Interviewer: The target is an FeS cluster biogenesis domain-containing protein from Bacillaceae: MNLIIKPSASEALNEVSFNETEGVRIEAVFVGSCSLYVDHHLWIDEKQTDDTKIKVEGIPFLISPDSLKYLPKKLYVDYNPTLGYKLSSDEETFKYNLRLTRRANK

The starting design is a 92-residue minibinder: SQVMAITNVLREKKAELPSMSDEELEDTFVLAASLYEEVFVQGAADRNSPEAKELKRVAFEILGKIYEILKGRPGGAERFRRLWMRHVAPLQ

Here is the predicted structure of the unmutated complex.
């Protein structure tokens, strides 16, 4: 996977404090029993054993095997302080207004 | 308020719609749908507030204008239906 972090997103993510075992989880989830709907989320989360870990501009990203199969080979992460995070490929925008939320799994 | 700031961004996008490429129209479609989802599905604000109602009005106005523009372009009606099924239908 080729993960590209736009300057505004890099700046925003550098304000986040990550523990040694934490990173930004990019989640793609098949949702709905009757539709081919994939939803997207961003988390501050703990690394899991089977995660793909990608470090880009000093920022650790985490992607589960289940999420990886719903993500493009080339993924852009951008940020706007009014509009939140944006996930896109060269062909389409997947989601706007993503917020970075710390998982309460401790 | 954050809802009003978001709505103002959508109003600026609305003025630009006629000059947008197909790719820019799709991006703007996803923006409007995502902002509607945040307020009305995710419950980030009181959906009965005047601010939330205005966001919904502007968001769906933009979606309607995108439809009118796309249906006049090659393959545009199919593109709009795909966008709707992917980004709006699951929210209803």

Where do they meet?

Designer: Binder helix 2 lies along the target's Thr93 to Asn97 stretch, which is mostly strand, and reaches target Leu83 and Lys86. Helix 1 also meets target Leu83, while helix 4 touches target loop residues Tyr37 and Glu92. All structures and outcomes here are predictions, untested by experiment.

Interviewer: What does the binder mutation p.Leu35Lys do?

Designer: It is predicted to destabilize the complex and is dropped. Leu35, in helix 2, rests against target Asn97; with lysine, the binder cannot be placed reliably. A charge may be hard to accommodate there.

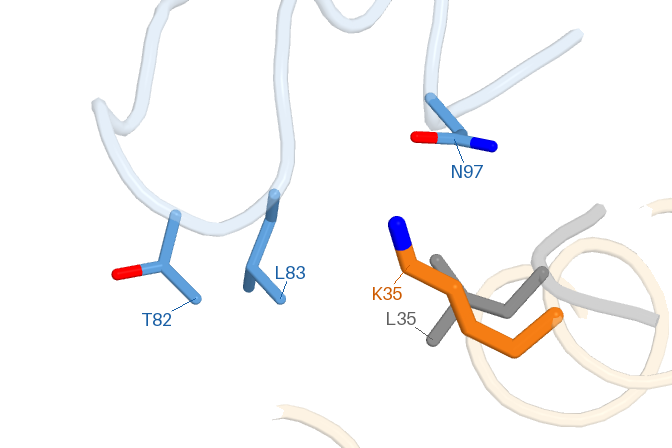
Binder p.Leu35Lys, with the old side chain gray, the new one orange, and target Thr82, Leu83 and Asn97 blue. The close-ups each come from a single predicted structure, whose polar contacts are dashed; only those that persist from model to model count as bonds in the text.

Interviewer: And p.Glu78Arg, in helix 4?

Designer: It is predicted to be tolerated, without benefit, so glutamate stays. Neither side chain keeps hold of the target, which probably explains why reversing the charge matters little.

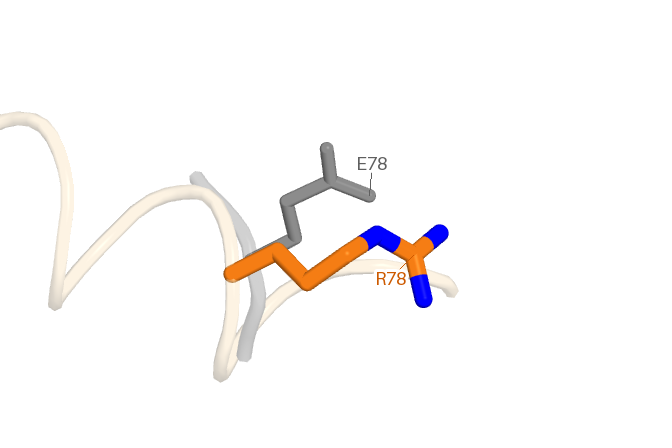
Binder p.Glu78Arg, with no target residue near enough to draw.

Interviewer: What about p.Ser34Asp, in helix 2?

Designer: That is computed to be unfavorable. Serine sits against target Tyr96 and hydrogen-bonds to its backbone, whereas aspartate leaves the binding arrangement uncertain. Larger, charged and unable to donate a hydrogen bond, it probably cannot stand in for the hydroxyl. Serine remains.

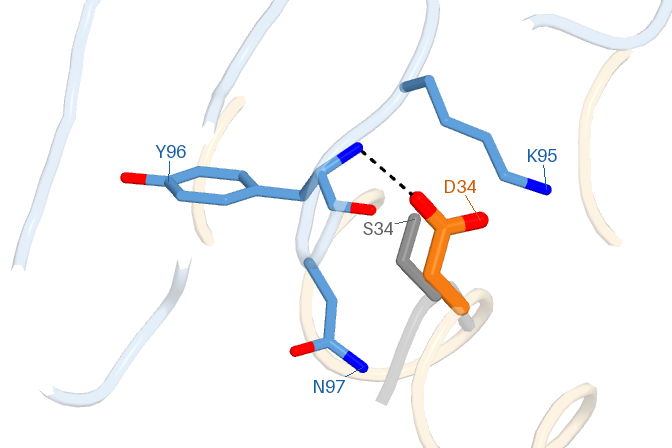
Binder p.Ser34Asp beside target Lys95, Tyr96 and Asn97.

Interviewer: How does p.Ile6Trp fare in helix 1?

Designer: It is predicted to stabilize the complex greatly, and this variant becomes the working design. Isoleucine only grazes target Thr82; tryptophan packs against it and hydrogen-bonds to its backbone. The indole's broad face and NH donor seem well suited to this loop. Binder Val30 also gains contact with target Lys95.

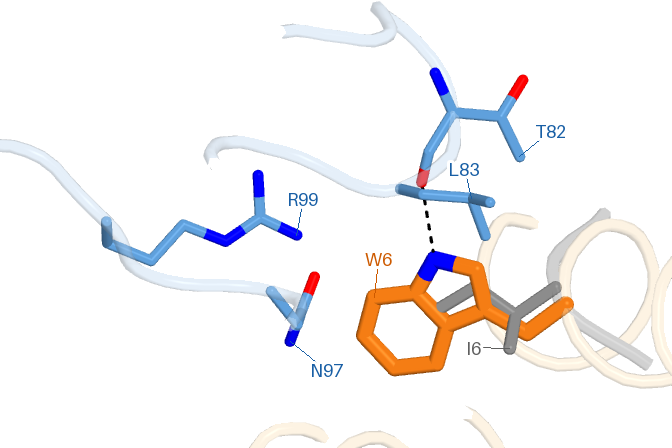
Binder p.Ile6Trp beside target Thr82, Leu83, Asn97 and Arg99.

Interviewer: And p.Glu38Trp, in helix 2?

Designer: By the model, this variant is far less likely to bind, so it is discarded. Glutamate's hydrogen bond to target Asn97 gives way to packing against target Asn97 and Arg99, and binder Arg82 gains a salt bridge to target Glu92. Despite those contacts, the ring may be too bulky here.

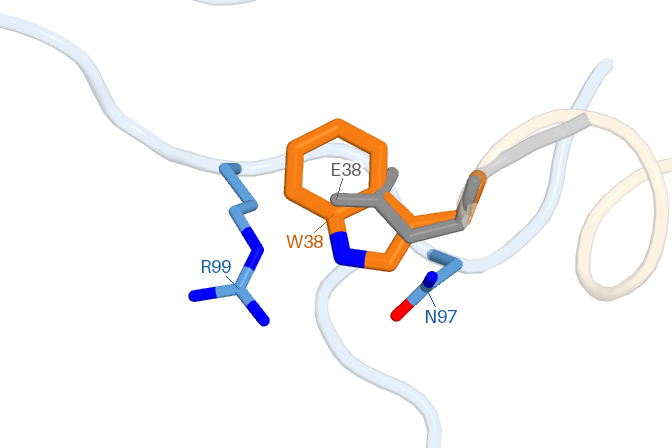
Binder p.Glu38Trp with target Asn97 and Arg99.

Interviewer: What happens with p.Glu23Tyr?

Designer: It is predicted to be advantageous and joins the working design. Early in helix 2, glutamate merely brushes target Asp90, while tyrosine lies against target Glu91. This acidic loop plausibly prefers a neutral ring to another negative charge.

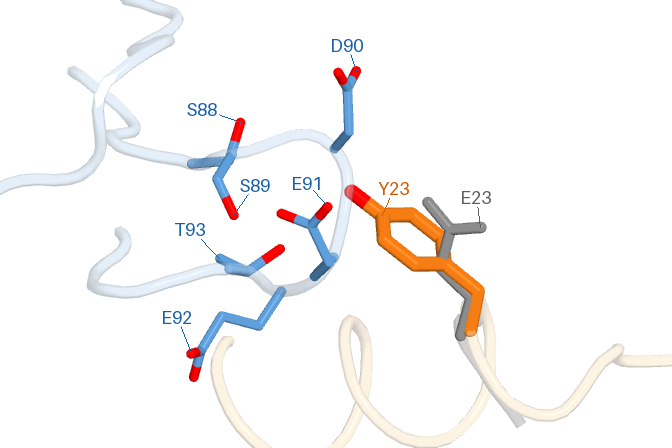
Binder p.Glu23Tyr with target residues Ser88 through Thr93.

Interviewer: And p.Glu38Ala?

Designer: This mutation is computed to be favorable and is carried forward. In the current working design, glutamate has a hydrogen bond to target Asn97 and a salt bridge to target Arg99; alanine hardly reaches that asparagine. Together with the tryptophan trial, this suggests that small size is worth more here than those polar contacts.

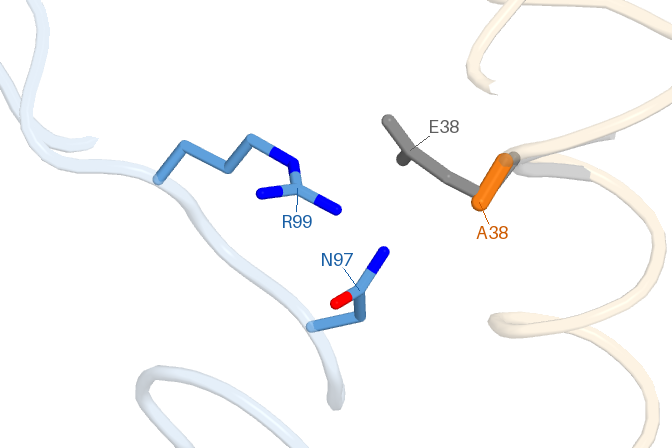
Binder p.Glu38Ala with target Asn97 and Arg99.

Interviewer: What does p.Val9Ile do in helix 1?

Designer: It is computed to be neutral, so valine stays. Isoleucine keeps valine's contact with target Leu83 and adds target Thr82, while binder Leu35 also reaches target Leu83. The extra packing brings no evident gain.

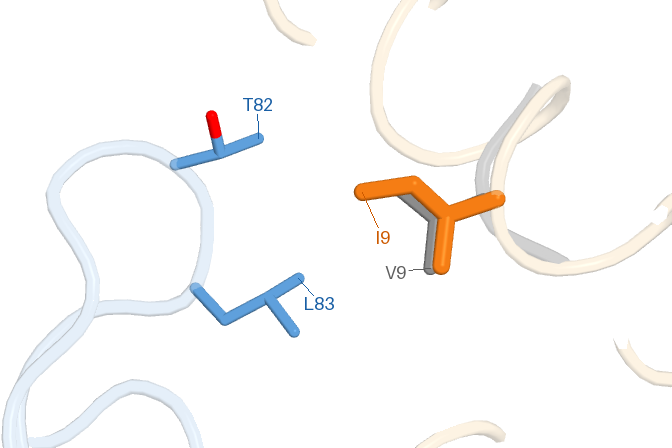
Binder p.Val9Ile near target Thr82 and Leu83.

Interviewer: And p.Ala5Ile, in the same helix?

Designer: It is predicted to be tolerated, but no better, and is left out. Either residue only skims target Thr82. With isoleucine, binder Trp6 loses its packing against target Thr82, and binder Val9 against target Leu83. The contacts don't explain why those losses cost so little.

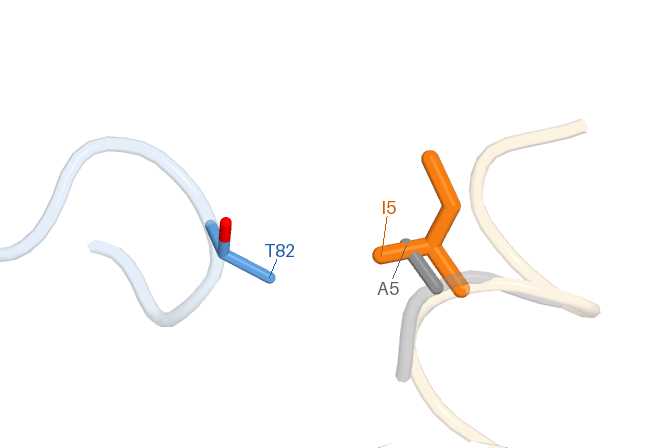
Binder p.Ala5Ile near target Thr82.

Interviewer: How about p.Asp27Tyr, in helix 2?

Designer: It is predicted to be severely damaging, so aspartate is retained. Asp27 forms a salt bridge with target Lys86, hydrogen-bonds to target Thr93 and Tyr96, and nestles against the latter. With tyrosine, no dependable complex emerges. A compact carboxylate apparently satisfies several partners in a way a large neutral ring cannot.

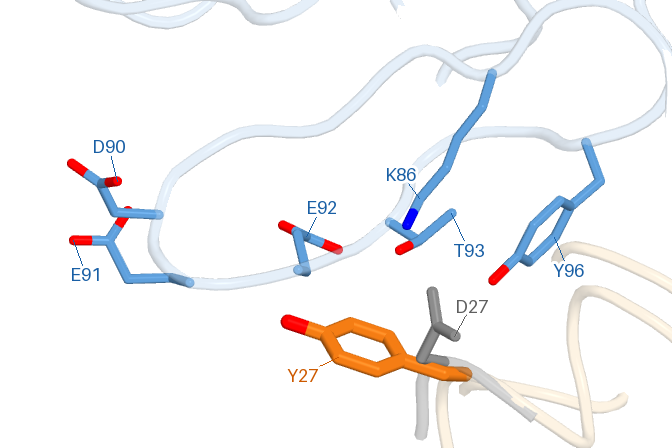
Binder p.Asp27Tyr among target residues including Lys86, Thr93 and Tyr96.

Interviewer: And p.Arg86His, in helix 4?

Designer: The variant is about as likely to bind, by the model, and arginine stays. Histidine gives up the salt bridge to target Glu92 but meets target Tyr37 and hydrogen-bonds to the backbone of target Val38. The exchange seems roughly even.

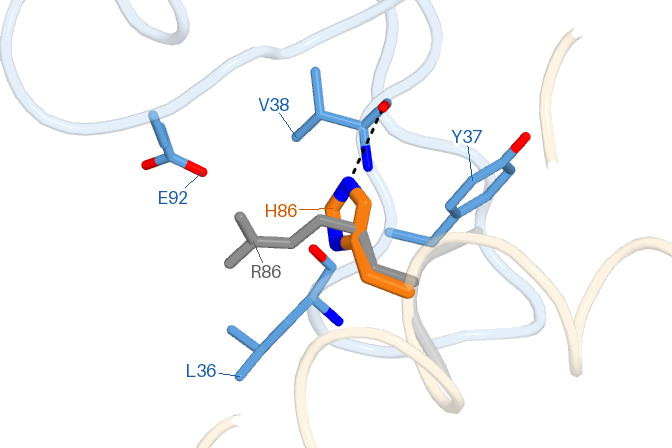
Binder p.Arg86His with target Leu36, Tyr37, Val38 and Glu92.

Interviewer: What comes of p.Glu37Trp, in helix 2?

Designer: It is computed to be unfavorable and is set aside. Glutamate sits near the like-charged target Asp39 but pairs with target Lys95. Tryptophan makes only glancing contact with target Tyr37 and Lys95. Losing the ion pair probably outweighs any relief from repulsion, even though binder Arg82 gains a salt bridge to target Glu92.

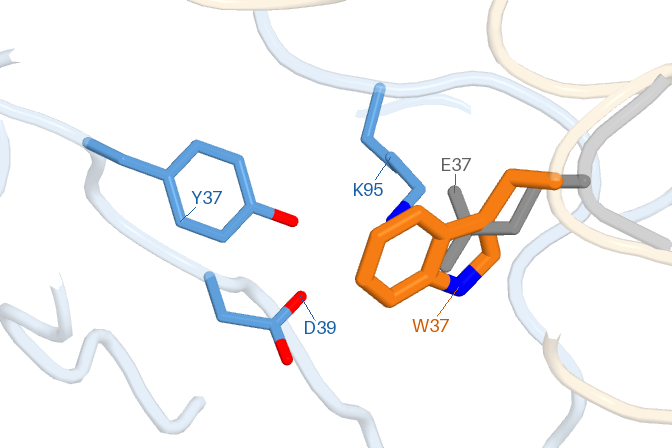
Binder p.Glu37Trp beside target Tyr37, Asp39 and Lys95.

Interviewer: And p.Trp6Leu?

Designer: Leucine is predicted to destabilize the complex, so tryptophan stays. It still leans on target Thr82, but loses the backbone hydrogen bond and the packing that tryptophan now makes with target Asn97. As with isoleucine, hydrophobicity alone seems to fall short.

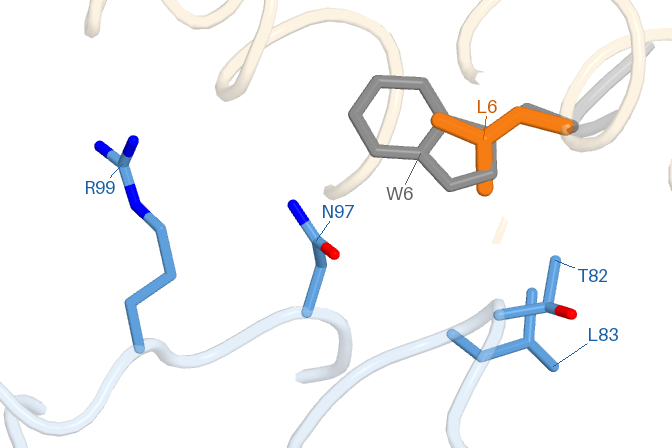
Binder p.Trp6Leu with target Thr82, Leu83, Asn97 and Arg99.

Interviewer: What about p.Leu31Gln, in helix 2?

Designer: The model makes this variant less likely to bind, and it is not kept. Both residues contact target Leu83 and Tyr96, and binder Leu35 gains contact with target Leu83. The likely cost is placing a polar amide against largely nonpolar surfaces.

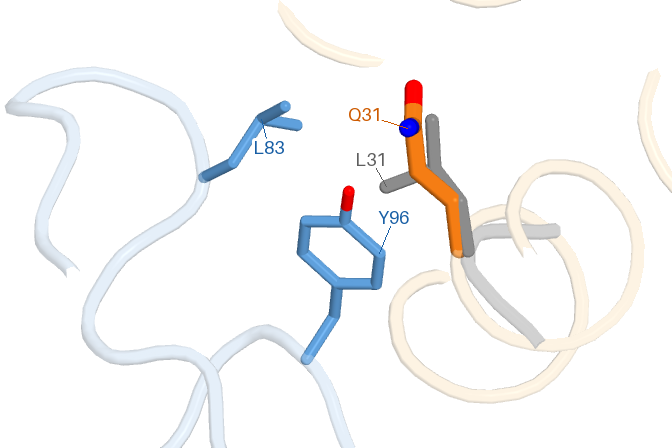
Binder p.Leu31Gln beside target Leu83 and Tyr96.

Interviewer: And p.Leu35Asn?

Designer: It is predicted to be damaging, so leucine remains. Packing against target Asn97 becomes a hydrogen bond, while binder Leu31 loses contact with target Leu83. Since lysine also fares poorly, position 35 appears to favor a nonpolar side chain despite its polar neighbor.

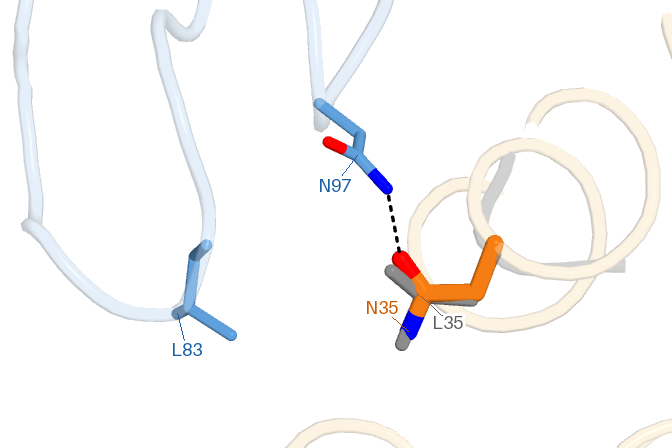
Binder p.Leu35Asn near target Leu83 and Asn97.

Interviewer: How does p.Trp6Ser fare?

Designer: Serine is computed to be unfavorable and is dropped. It scarcely reaches target Thr82, forfeiting tryptophan's hydrogen bond and packing, presumably because it is too short. Binder Gln2 gains a hydrogen bond to the backbone of target Pro81, apparently too little to compensate.

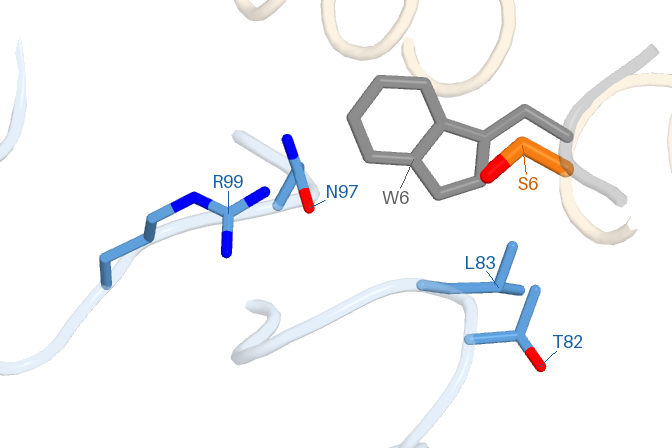
Binder p.Trp6Ser with target Thr82, Leu83, Asn97 and Arg99.

Interviewer: And p.Gln2Thr, in helix 1?

Designer: It is predicted to be tolerated, with no gain, leaving the working design unchanged. Glutamine just brushes target Arg99 and threonine has no lasting contact, so little seems to be at stake.

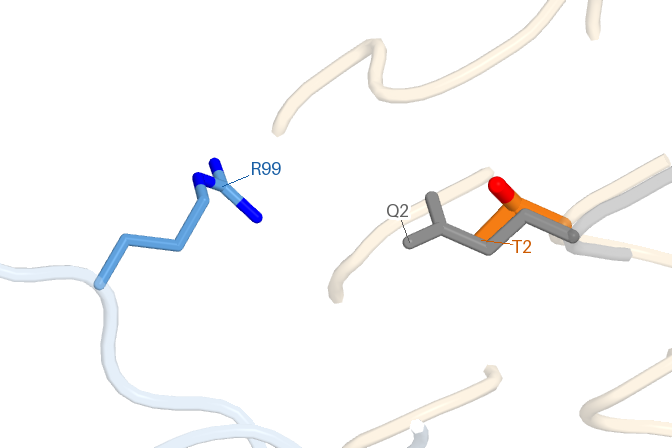
Binder p.Gln2Thr near target Arg99.

Interviewer: Which design comes out best overall?

Designer: The one carrying p.Ile6Trp+p.Glu23Tyr+p.Glu38Ala. By the model, it is far more likely to bind than the start, and its interface is confidently predicted. Its sequence is: SQVMAWTNVLREKKAELPSMSDYELEDTFVLAASLYEAVFVQGAADRNSPEAKELKRVAFEILGKIYEILKGRPGGAERFRRLWMRHVAPLQ

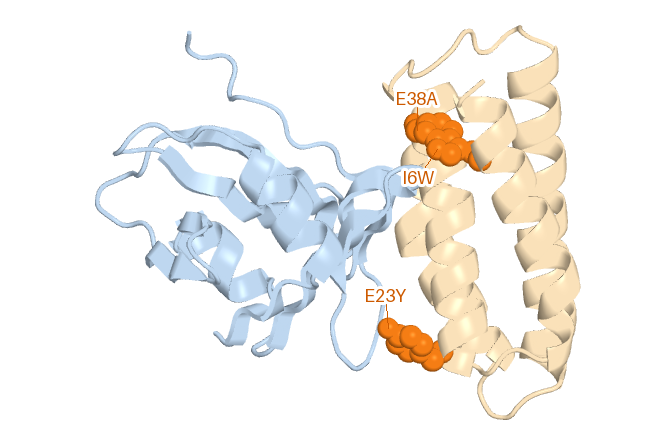
The whole final complex, with the target pale blue, the binder pale orange, and side chains that differ from the start as orange spheres.

Interviewer: So what does this target want from a binder?

Designer: The predictions favor tryptophan at binder position 6, bonding to the backbone of target Thr82, and tyrosine at 23, against target Glu91 and Glu92. Further along helix 2, they favor aspartate at 27 for target Lys86, Thr93 and Tyr96, serine at 34 for the target backbone, nonpolar leucines at 31 and 35, glutamate at 37 for target Lys95, and a small residue at 38.

Binder Val9, Val30 and Pro90 supply further packing, though the last two are never varied. Binder positions 2, 5, 9, 78 and 86 each accept the one alternative tried. The predictions argue against shrinking Trp6, putting large rings at 27, 37 or 38, adding a negative charge at 34, or making 31 or 35 polar.